Student: The target is a DUF1878 domain-containing protein from Paenibacillus: MEDLQNKVDRLEFYIGLLRNIAQSPDEFALLDWVIANHLDEHTYEQLMSILKEANQYLISRKETGDGEVMSVHDLSVQLLEVLERNNIPHPERQTKHVIRSAARLPGFLLFDYYVEQL

The starting nanobody, numbered sequentially along its chain, is: QVQLVESGGGSVQAGGSLRLSCAASGNTDRLLMMGWFRQAPGKEREGVAALNRNGGSTYYADSVKGRFTVSLDNAKNTVYLQMNSLKPEDTALYYCAADNFQFNRSFSKASFYTYWGQGTQVTVSA

Structure prediction before any mutation:
């Protein structure tokens, strides 16, 4: 049973996400997915940490002209582990949805590199 | 694109106060997390304080709780760090940081913040 403070914290977190979604629903589809799957802020931050790290490698390669980026396989495996721990149904399919939705987020335009490989 | 410019740094004796300002310009309407980091010579950069623009919730490192206050002036797109009861250990280059996403639990992790200022020096004499 979730205690009252944890429920309040989760609802306040969702209000923050809903503010973004209300401004641009298609752009923030990933945040809607977080709410729809009842994920807490800790799990959301795990997902975002993975996505931001992958994005930073893409940005660095574009800026320098060289450097390694996270492979689509490694990105998928890391995301899949988070989804499986949270009992997300069809976690392999949902991993692809997370990647496609991430590509629509502000600052994630280079994620088309991954989307094209799915 | 977002540009962050810090000001208000300087030298002060222990026990004194300073107020840092961070003015945000550019595409600021989507900024959600705004925070302060610091780095002393030879040490890792550490998160000091942060503010979530949704509801104004504030977060503090244990080392500064009760002494530092982060606040926001939305009309000016400016975040402040009021630093009271300063100690020599607070001597550092202070950075403003911001991001389009909230990270309340991870407010102190630099890797979560996309936009950074150049820093303003704070020096606290014994």
């Amino acid at each position: 049973m979730e205690d009252l403070q944890n429920k309040v914290d989760r609802l306040e977190f969702y209000i923050g996400l809903l503010r973004n979604i209300a401004q641009s629903p298609d752009e923030f589809a990933l945040l809607d997915w977080v709410i729809a799957n009842h994920l807490d802020e800790h799990t959301y931050e795990q997902l975002m940490s993975i996505l931001k790290e992958a994005n930073q490698y893409l940005i660095s390669r574009k800026e320098t002209g060289d450097g390694e980026v996270m492979s689509v396989h490694d990105l998928s495996v890391q995301l899949l582990e988070v989804l499986e721990r949270n009992n997300i149904p069809h976690p392999e399919r949902q991993t692809k949805h997370v990647i496609r939705s991430a590509a629509r987020l502000p600052g994630f335009l280079l994620f088309d590199y991954y989307v094209e490989q799915l | 694109q977002v540009q962050l410019v810090e000001s208000g740094g300087g030298s002060v004796q222990a026990g004194g106060s300073l107020r840092l300002s961070c003015a945000a310009s550019g595409n600021t309407d989507r900024l959600l997390m705004m925070g302060w980091f610091r780095q002393a010579p030879g040490k890792e950069r550490e998160g000091v304080a942060a503010l979530n623009r949704n509801g104004g919730s504030t977060y503090y490192a244990d080392s500064v709780k009760g002494r530092f206050t982060v606040s926001l002036d939305n009309a000016k797109n400016t975040v402040y760090l009021q630093m009271n009861s300063l100690k020599p250990e607070d001597t550092a280059l202070y950075y403003c940081a911001a991001d389009n996403f909230q990270f309340n639990r991870s407010f102190s992790k630099a890797s979560f913040y996309t936009y950074w200022g150049q820093g303003t020096q704070v020096t606290v004499s014994a």

Tutor: Every structure and binding outcome here is a computed prediction, not a measurement.

Student: Would L32P with S106T be a step backward for this binder?

Tutor: Yes, predicted binding worsens sharply, and no reliable pose emerges. In the starting design, our template, CDR1's Leu32 grazes the target's Asn20, while CDR3's Ser106 hydrogen-bonds to target Glu45 through both backbone and side chain. Proline could distort the loop, or threonine's methyl could crowd the site.

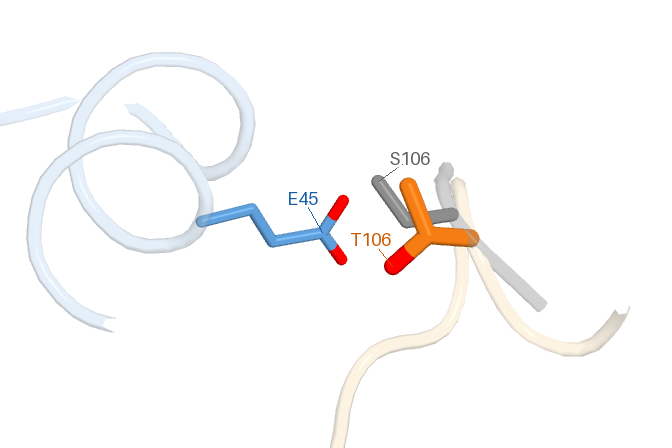
S106T beside target Glu45, with the old side chain gray, the new one orange and target residues blue. These views use one predicted model apiece and draw its polar contacts as dashes; the text goes by what most predictions agree on, which may be fewer bonds.

Student: How do R105M and S111H, both in CDR3, alter the interaction?

Tutor: They are predicted to enhance it, so this becomes the template. Met105 keeps arginine's contacts with target Glu41, His42 and Glu45 and adds packing against Glu45, suggesting positive charge is dispensable here. Ser111 only skimmed target Lys52 and Gln56, whereas the longer His111 hydrogen-bonds to Ser49 and makes a backbone hydrogen bond with Gln56. Either swap could be responsible.

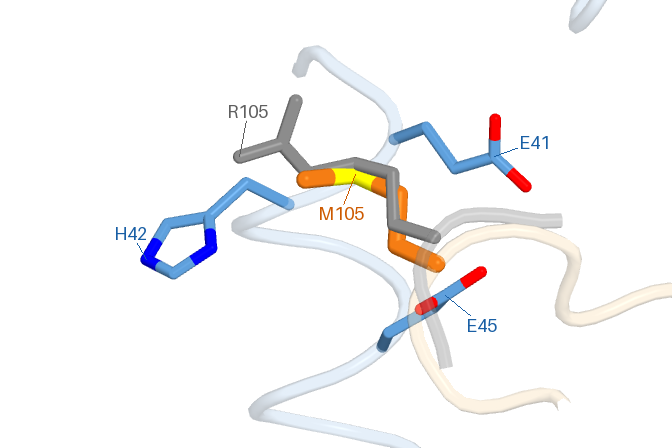
R105M with target Glu41, His42 and Glu45.

Student: Is the variant with L32S, F101S and M105N a stronger binder than the template?

Tutor: No, it is predicted to be far weaker, with no dependable pose. CDR3's Phe101 lay against a hydrophobic patch of target Phe28, Met48, Leu105 and Pro106, which serine probably cannot cover. The binder also trades nonpolar side chains for polar ones at 32 and 105, so the blame is unclear.

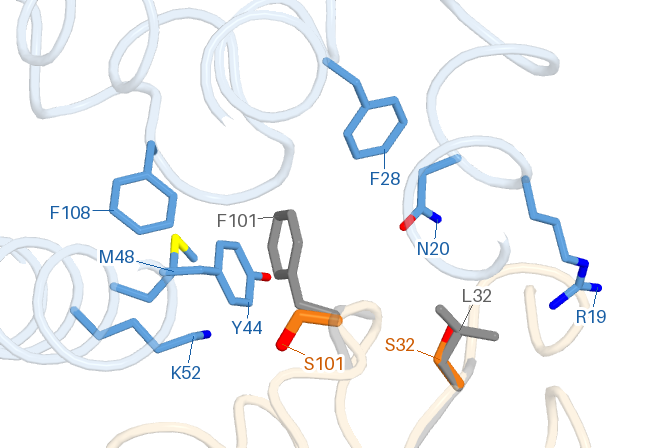
F101S and L32S laid onto the template's pose, near target Asn20, Phe28 and Met48.

Student: Would Q102V with F112W set the binder back?

Tutor: Yes, badly: the prediction cannot place it with confidence. In CDR3, Gln102 hydrogen-bonded to the backbone of target Phe13, which valine's side chain cannot do. Phe112 rested along a target helix at Glu45, Met48, Ser49 and Lys52, where tryptophan may be too bulky.

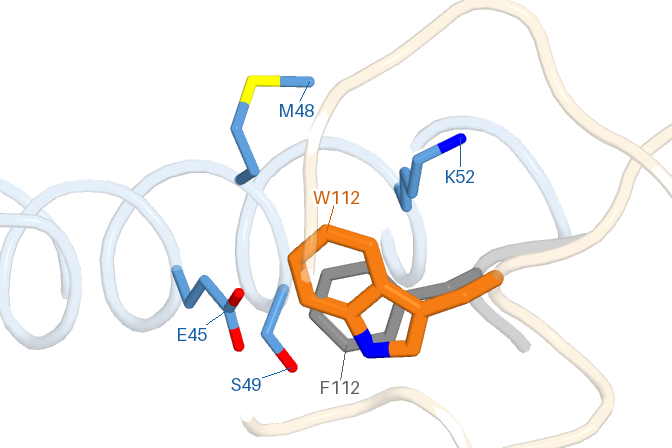
F112W with target Glu45, Met48, Ser49 and Lys52.

Student: What do F101M and M105Y do to the interaction?

Tutor: Modelled binding improves, and both carry forward. Met101 gives up phenylalanine's contact with target Pro106 but adds Leu31 and Tyr44, perhaps because a flexible chain fits the patch more closely. Tyr105 touches the same target residues as methionine did. The new contacts point to 101, but neither swap is tested alone.

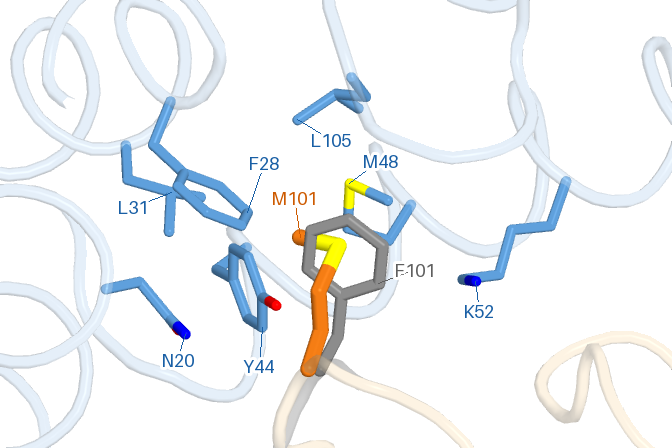
F101M among target Phe28, Leu31, Tyr44, Met48 and Leu105.

Student: Does the Y105E and F112E variant bind more strongly?

Tutor: No, it is expected to bind much more weakly, and no trustworthy pose appears. Both binder rings lay against target Glu45, and Tyr105 against Glu41 too. Glutamates there likely sacrifice packing and bring like charges together.

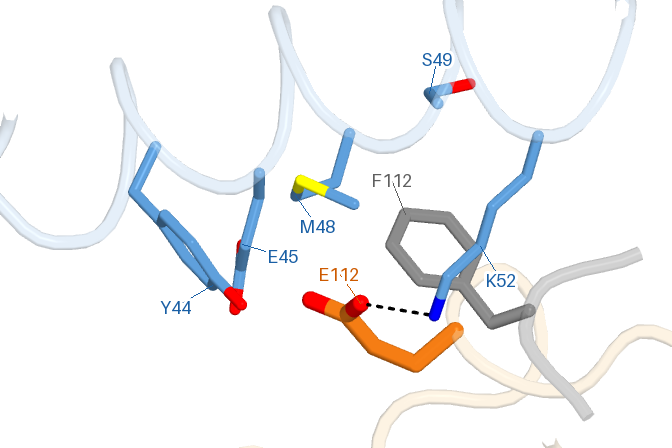
F112E near target Glu45, Met48, Ser49 and Lys52.

Student: Would F103L with F112I be a step backward?

Tutor: Yes, a large one in the prediction. In CDR3, Phe103 packed against target Glu45, which Leu103 only brushes. Ile112 keeps target Ser49 and Lys52 but loses Glu45 and Met48. The binder's Met101 also loses target Tyr44, and its Asn104 a backbone hydrogen bond to Glu41. Hydrophobicity alone seems insufficient; the rings' shape may matter.

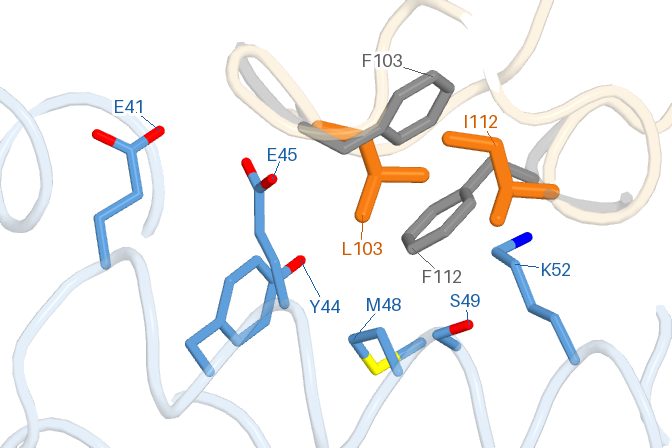
F112I and F103L with target Glu45, Met48, Ser49 and Lys52.

Student: How do M101F, Y105N and F112W change the interaction?

Tutor: They greatly diminish it, as computed. Phe101 loses methionine's contacts with target Leu31 and Tyr44, and the short Asn105 loses tyrosine's with Glu41 and His42. Trp112 keeps phenylalanine's contacts, though the binder's His111 no longer hydrogen-bonds to target Ser49. Phe101 served in earlier templates, so I suspect the other swaps more.

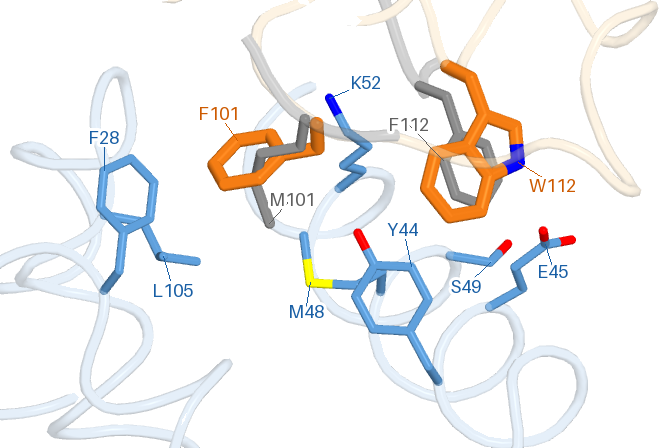
M101F and F112W with target Phe28, Glu45, Met48 and Lys52.

Student: Is the variant with L32V, N54Q and M101L stronger than the template?

Tutor: Yes, it is predicted to be stronger and takes over as template. In CDR2, Asn54 hydrogen-bonded to target Arg19; the longer Gln54 instead bonds to Gly16's backbone and packs against both. Leu101 keeps methionine's hydrophobic partners except Tyr44, and Val32, like leucine, grazes target Asn20. The binder's Thr114 gains a hydrogen bond to target Lys52 as Phe112 stops packing there. No single swap can claim the gain.

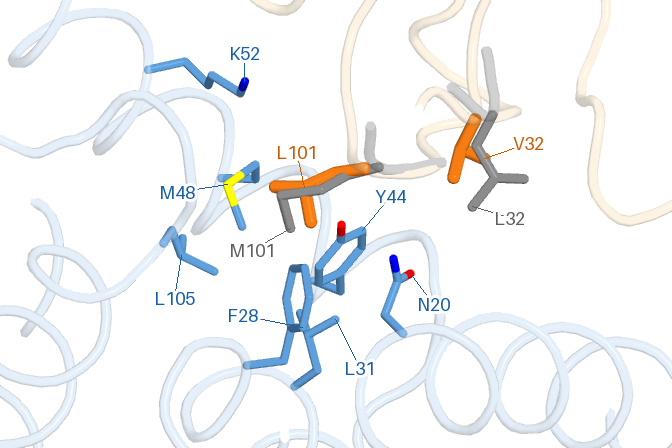
M101L and L32V near target Asn20, Phe28, Leu31 and Met48.

Student: Would F103Y with N104G cost the binder anything?

Tutor: Yes, predicted binding worsens. Tyr103 extends its packing beyond target Glu45 to Tyr44, Met48 and Lys52. Gly104 keeps the backbone hydrogen bonds to target Glu41 and Glu45 but lacks asparagine's side-chain bond and packing with Glu41. That loss, or glycine's flexibility, may outweigh tyrosine's added contacts.

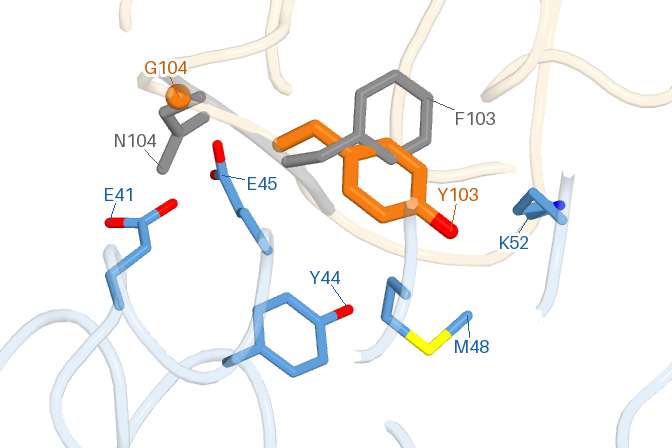
F103Y and N104G with target Glu41, Tyr44, Glu45 and Met48.

Student: What effect do R30D, N104R and F112D have?

Tutor: The predicted interaction is greatly diminished, leaving no credible pose. CDR1's Arg30 formed a salt bridge with target Glu27 and leaned on Phe28. Aspartate would probably repel Glu27, as Asp112 would target Glu45. Arg104 suits target Glu41 in charge but may be too long for asparagine's place.

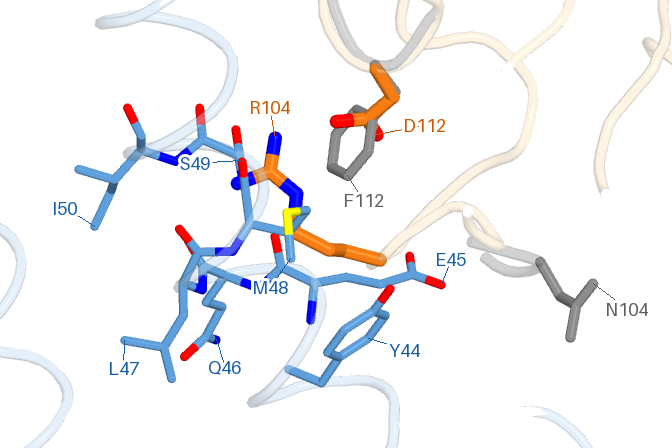
N104R and F112D laid onto the template's pose, near target Tyr44, Glu45, Met48 and Ser49.

Student: Does R30Q with N104H make a stronger binder?

Tutor: No, a weaker one by prediction. Gln30 reduces the salt bridge with target Glu27 to a hydrogen bond and leaves Phe28. His104 still hydrogen-bonds to target Glu41 but loses asparagine's backbone bond to it, and the binder's Thr114 releases target Lys52. Keeping these positions polar is apparently not enough.

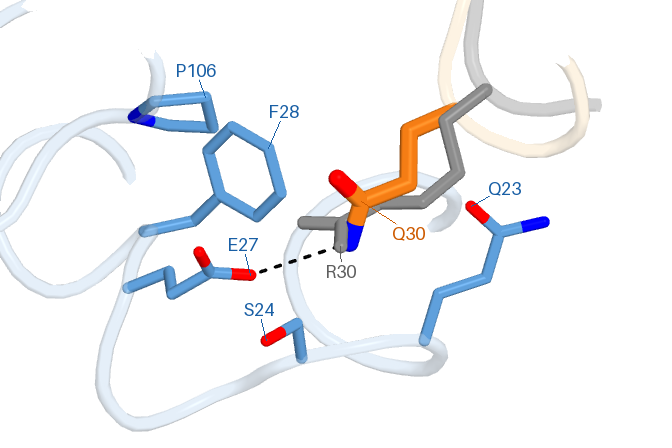
R30Q near target Gln23, Glu27 and Phe28.

Student: Would L101M with F112G be a step backward?

Tutor: Yes, predicted binding falls steeply, with no convincing pose. Met101 covered the target's hydrophobic patch in an earlier template, so suspicion falls on Gly112, which removes the ring lying against target Glu45, Met48 and Ser49.

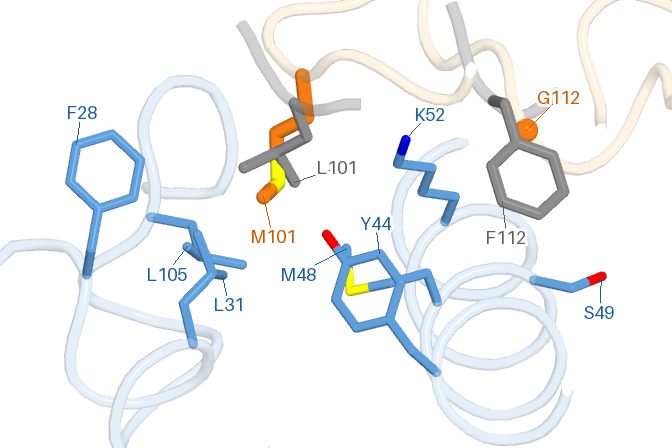
L101M and F112G with target Phe28, Leu31, Met48 and Ser49.

Student: How do R30P and S106N alter the interaction?

Tutor: They weaken it greatly in the prediction. Pro30 abandons target Glu27 and Phe28, only skimming Asn20 and Gln23. Asn106 preserves serine's hydrogen bonds to target Glu45, though nearby Asn104 loses its packing and backbone bond with target Glu41. The missing salt bridge is a plausible cause, but CDR3 may be disturbed too.

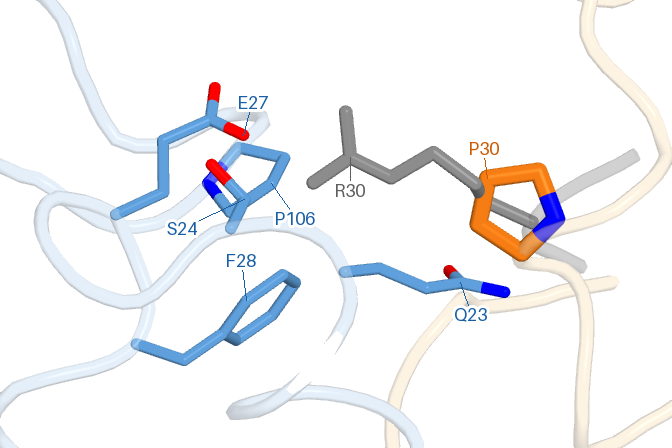
R30P near target Gln23, Glu27 and Phe28.

Student: Is the D99T, N104V and S106G variant stronger?

Tutor: No, it is computed to be far weaker, and its placement is uncertain. CDR3's Asp99 formed a salt bridge with target Lys52, while the Asn104 and Ser106 side chains hydrogen-bonded to target Glu41 and Glu45. Threonine lacks the charge, and valine and glycine lack the polar groups, so several anchors probably go together.

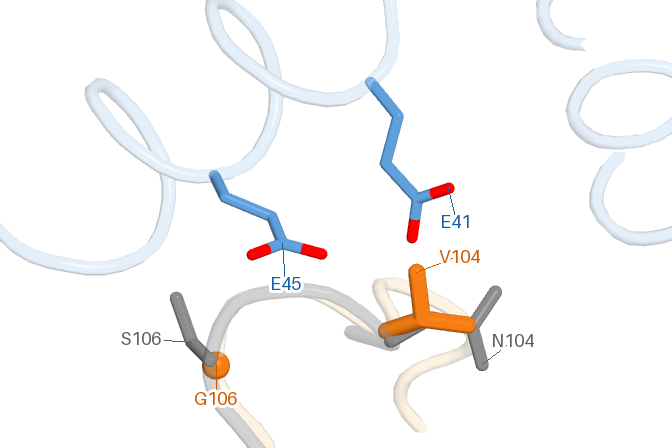
N104V and S106G laid onto the template's pose, beside target Glu41 and Glu45.

Student: Would D99S with L101S set the binder back?

Tutor: Yes, predicted binding is much worse, without a reliable pose. Serine can replace neither Asp99's charge opposite target Lys52 nor Leu101's bulk against target Phe28, Leu31, Met48 and Leu105. Either loss could explain it.

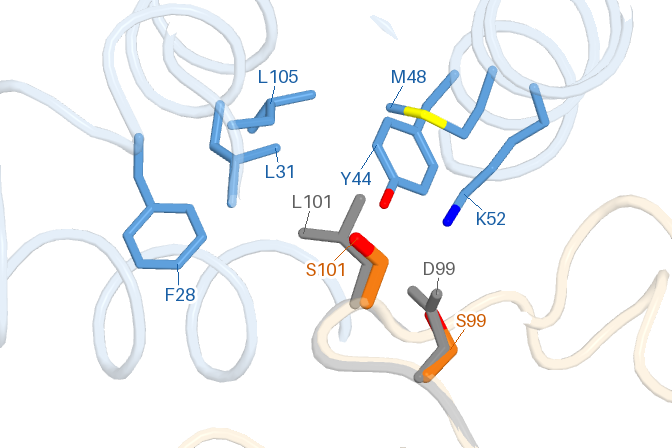
L101S and D99S laid onto the template's pose, near target Phe28, Leu31, Met48 and Lys52.

Student: Which design comes out best overall?

Tutor: The one carrying L32V, N54Q, F101L, R105Y and S111H relative to the start. It has a confidently modelled interface and far better predicted binding than the starting design: QVQLVESGGGSVQAGGSLRLSCAASGNTDRLVMMGWFRQAPGKEREGVAALNRQGGSTYYADSVKGRFTVSLDNAKNTVYLQMNSLKPEDTALYYCAADNLQFNYSFSKAHFYTYWGQGTQVTVSA

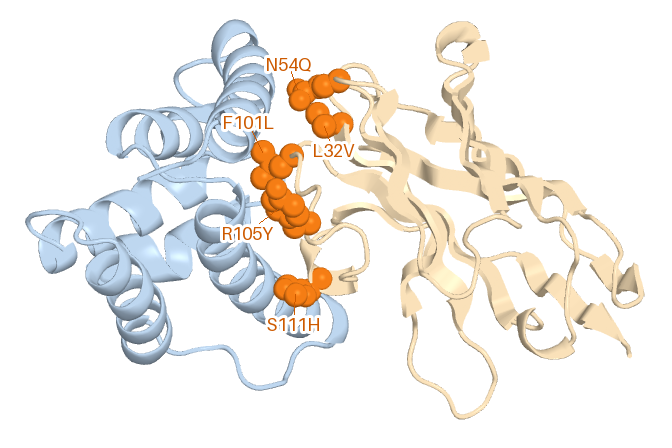
The final complex, with the target pale blue, the binder pale orange and side chains that differ from the start as orange spheres.

Student: So what does this target want from a binder?

Tutor: The predictions favor an interface carried mainly by CDR3, though swaps always came in groups, so each preference is an inference. Binder position 101 wants a sizeable hydrophobic side chain, such as leucine or methionine, against target Phe28, Leu31 and Met48. Phenylalanines at 103 and 112 and tyrosine or methionine at 105 suit the helix around target Glu45.

Around that packing, the predictions favor Asn104 and Ser106 for hydrogen bonds to target Glu41 and Glu45, His111 for Ser49, and Gln102 and Gln54 for the backbone of Phe13 and Gly16. Binder Arg30 and Asp99 supply opposite charges to target Glu27 and Lys52.

They disfavor acids facing the target's glutamates, serine at 101, asparagine at 105 and prolines at 30 or 32. Above all, keep the binder's Phe112: every variant replacing it, whether with something larger, smaller or charged, is predicted to bind far worse.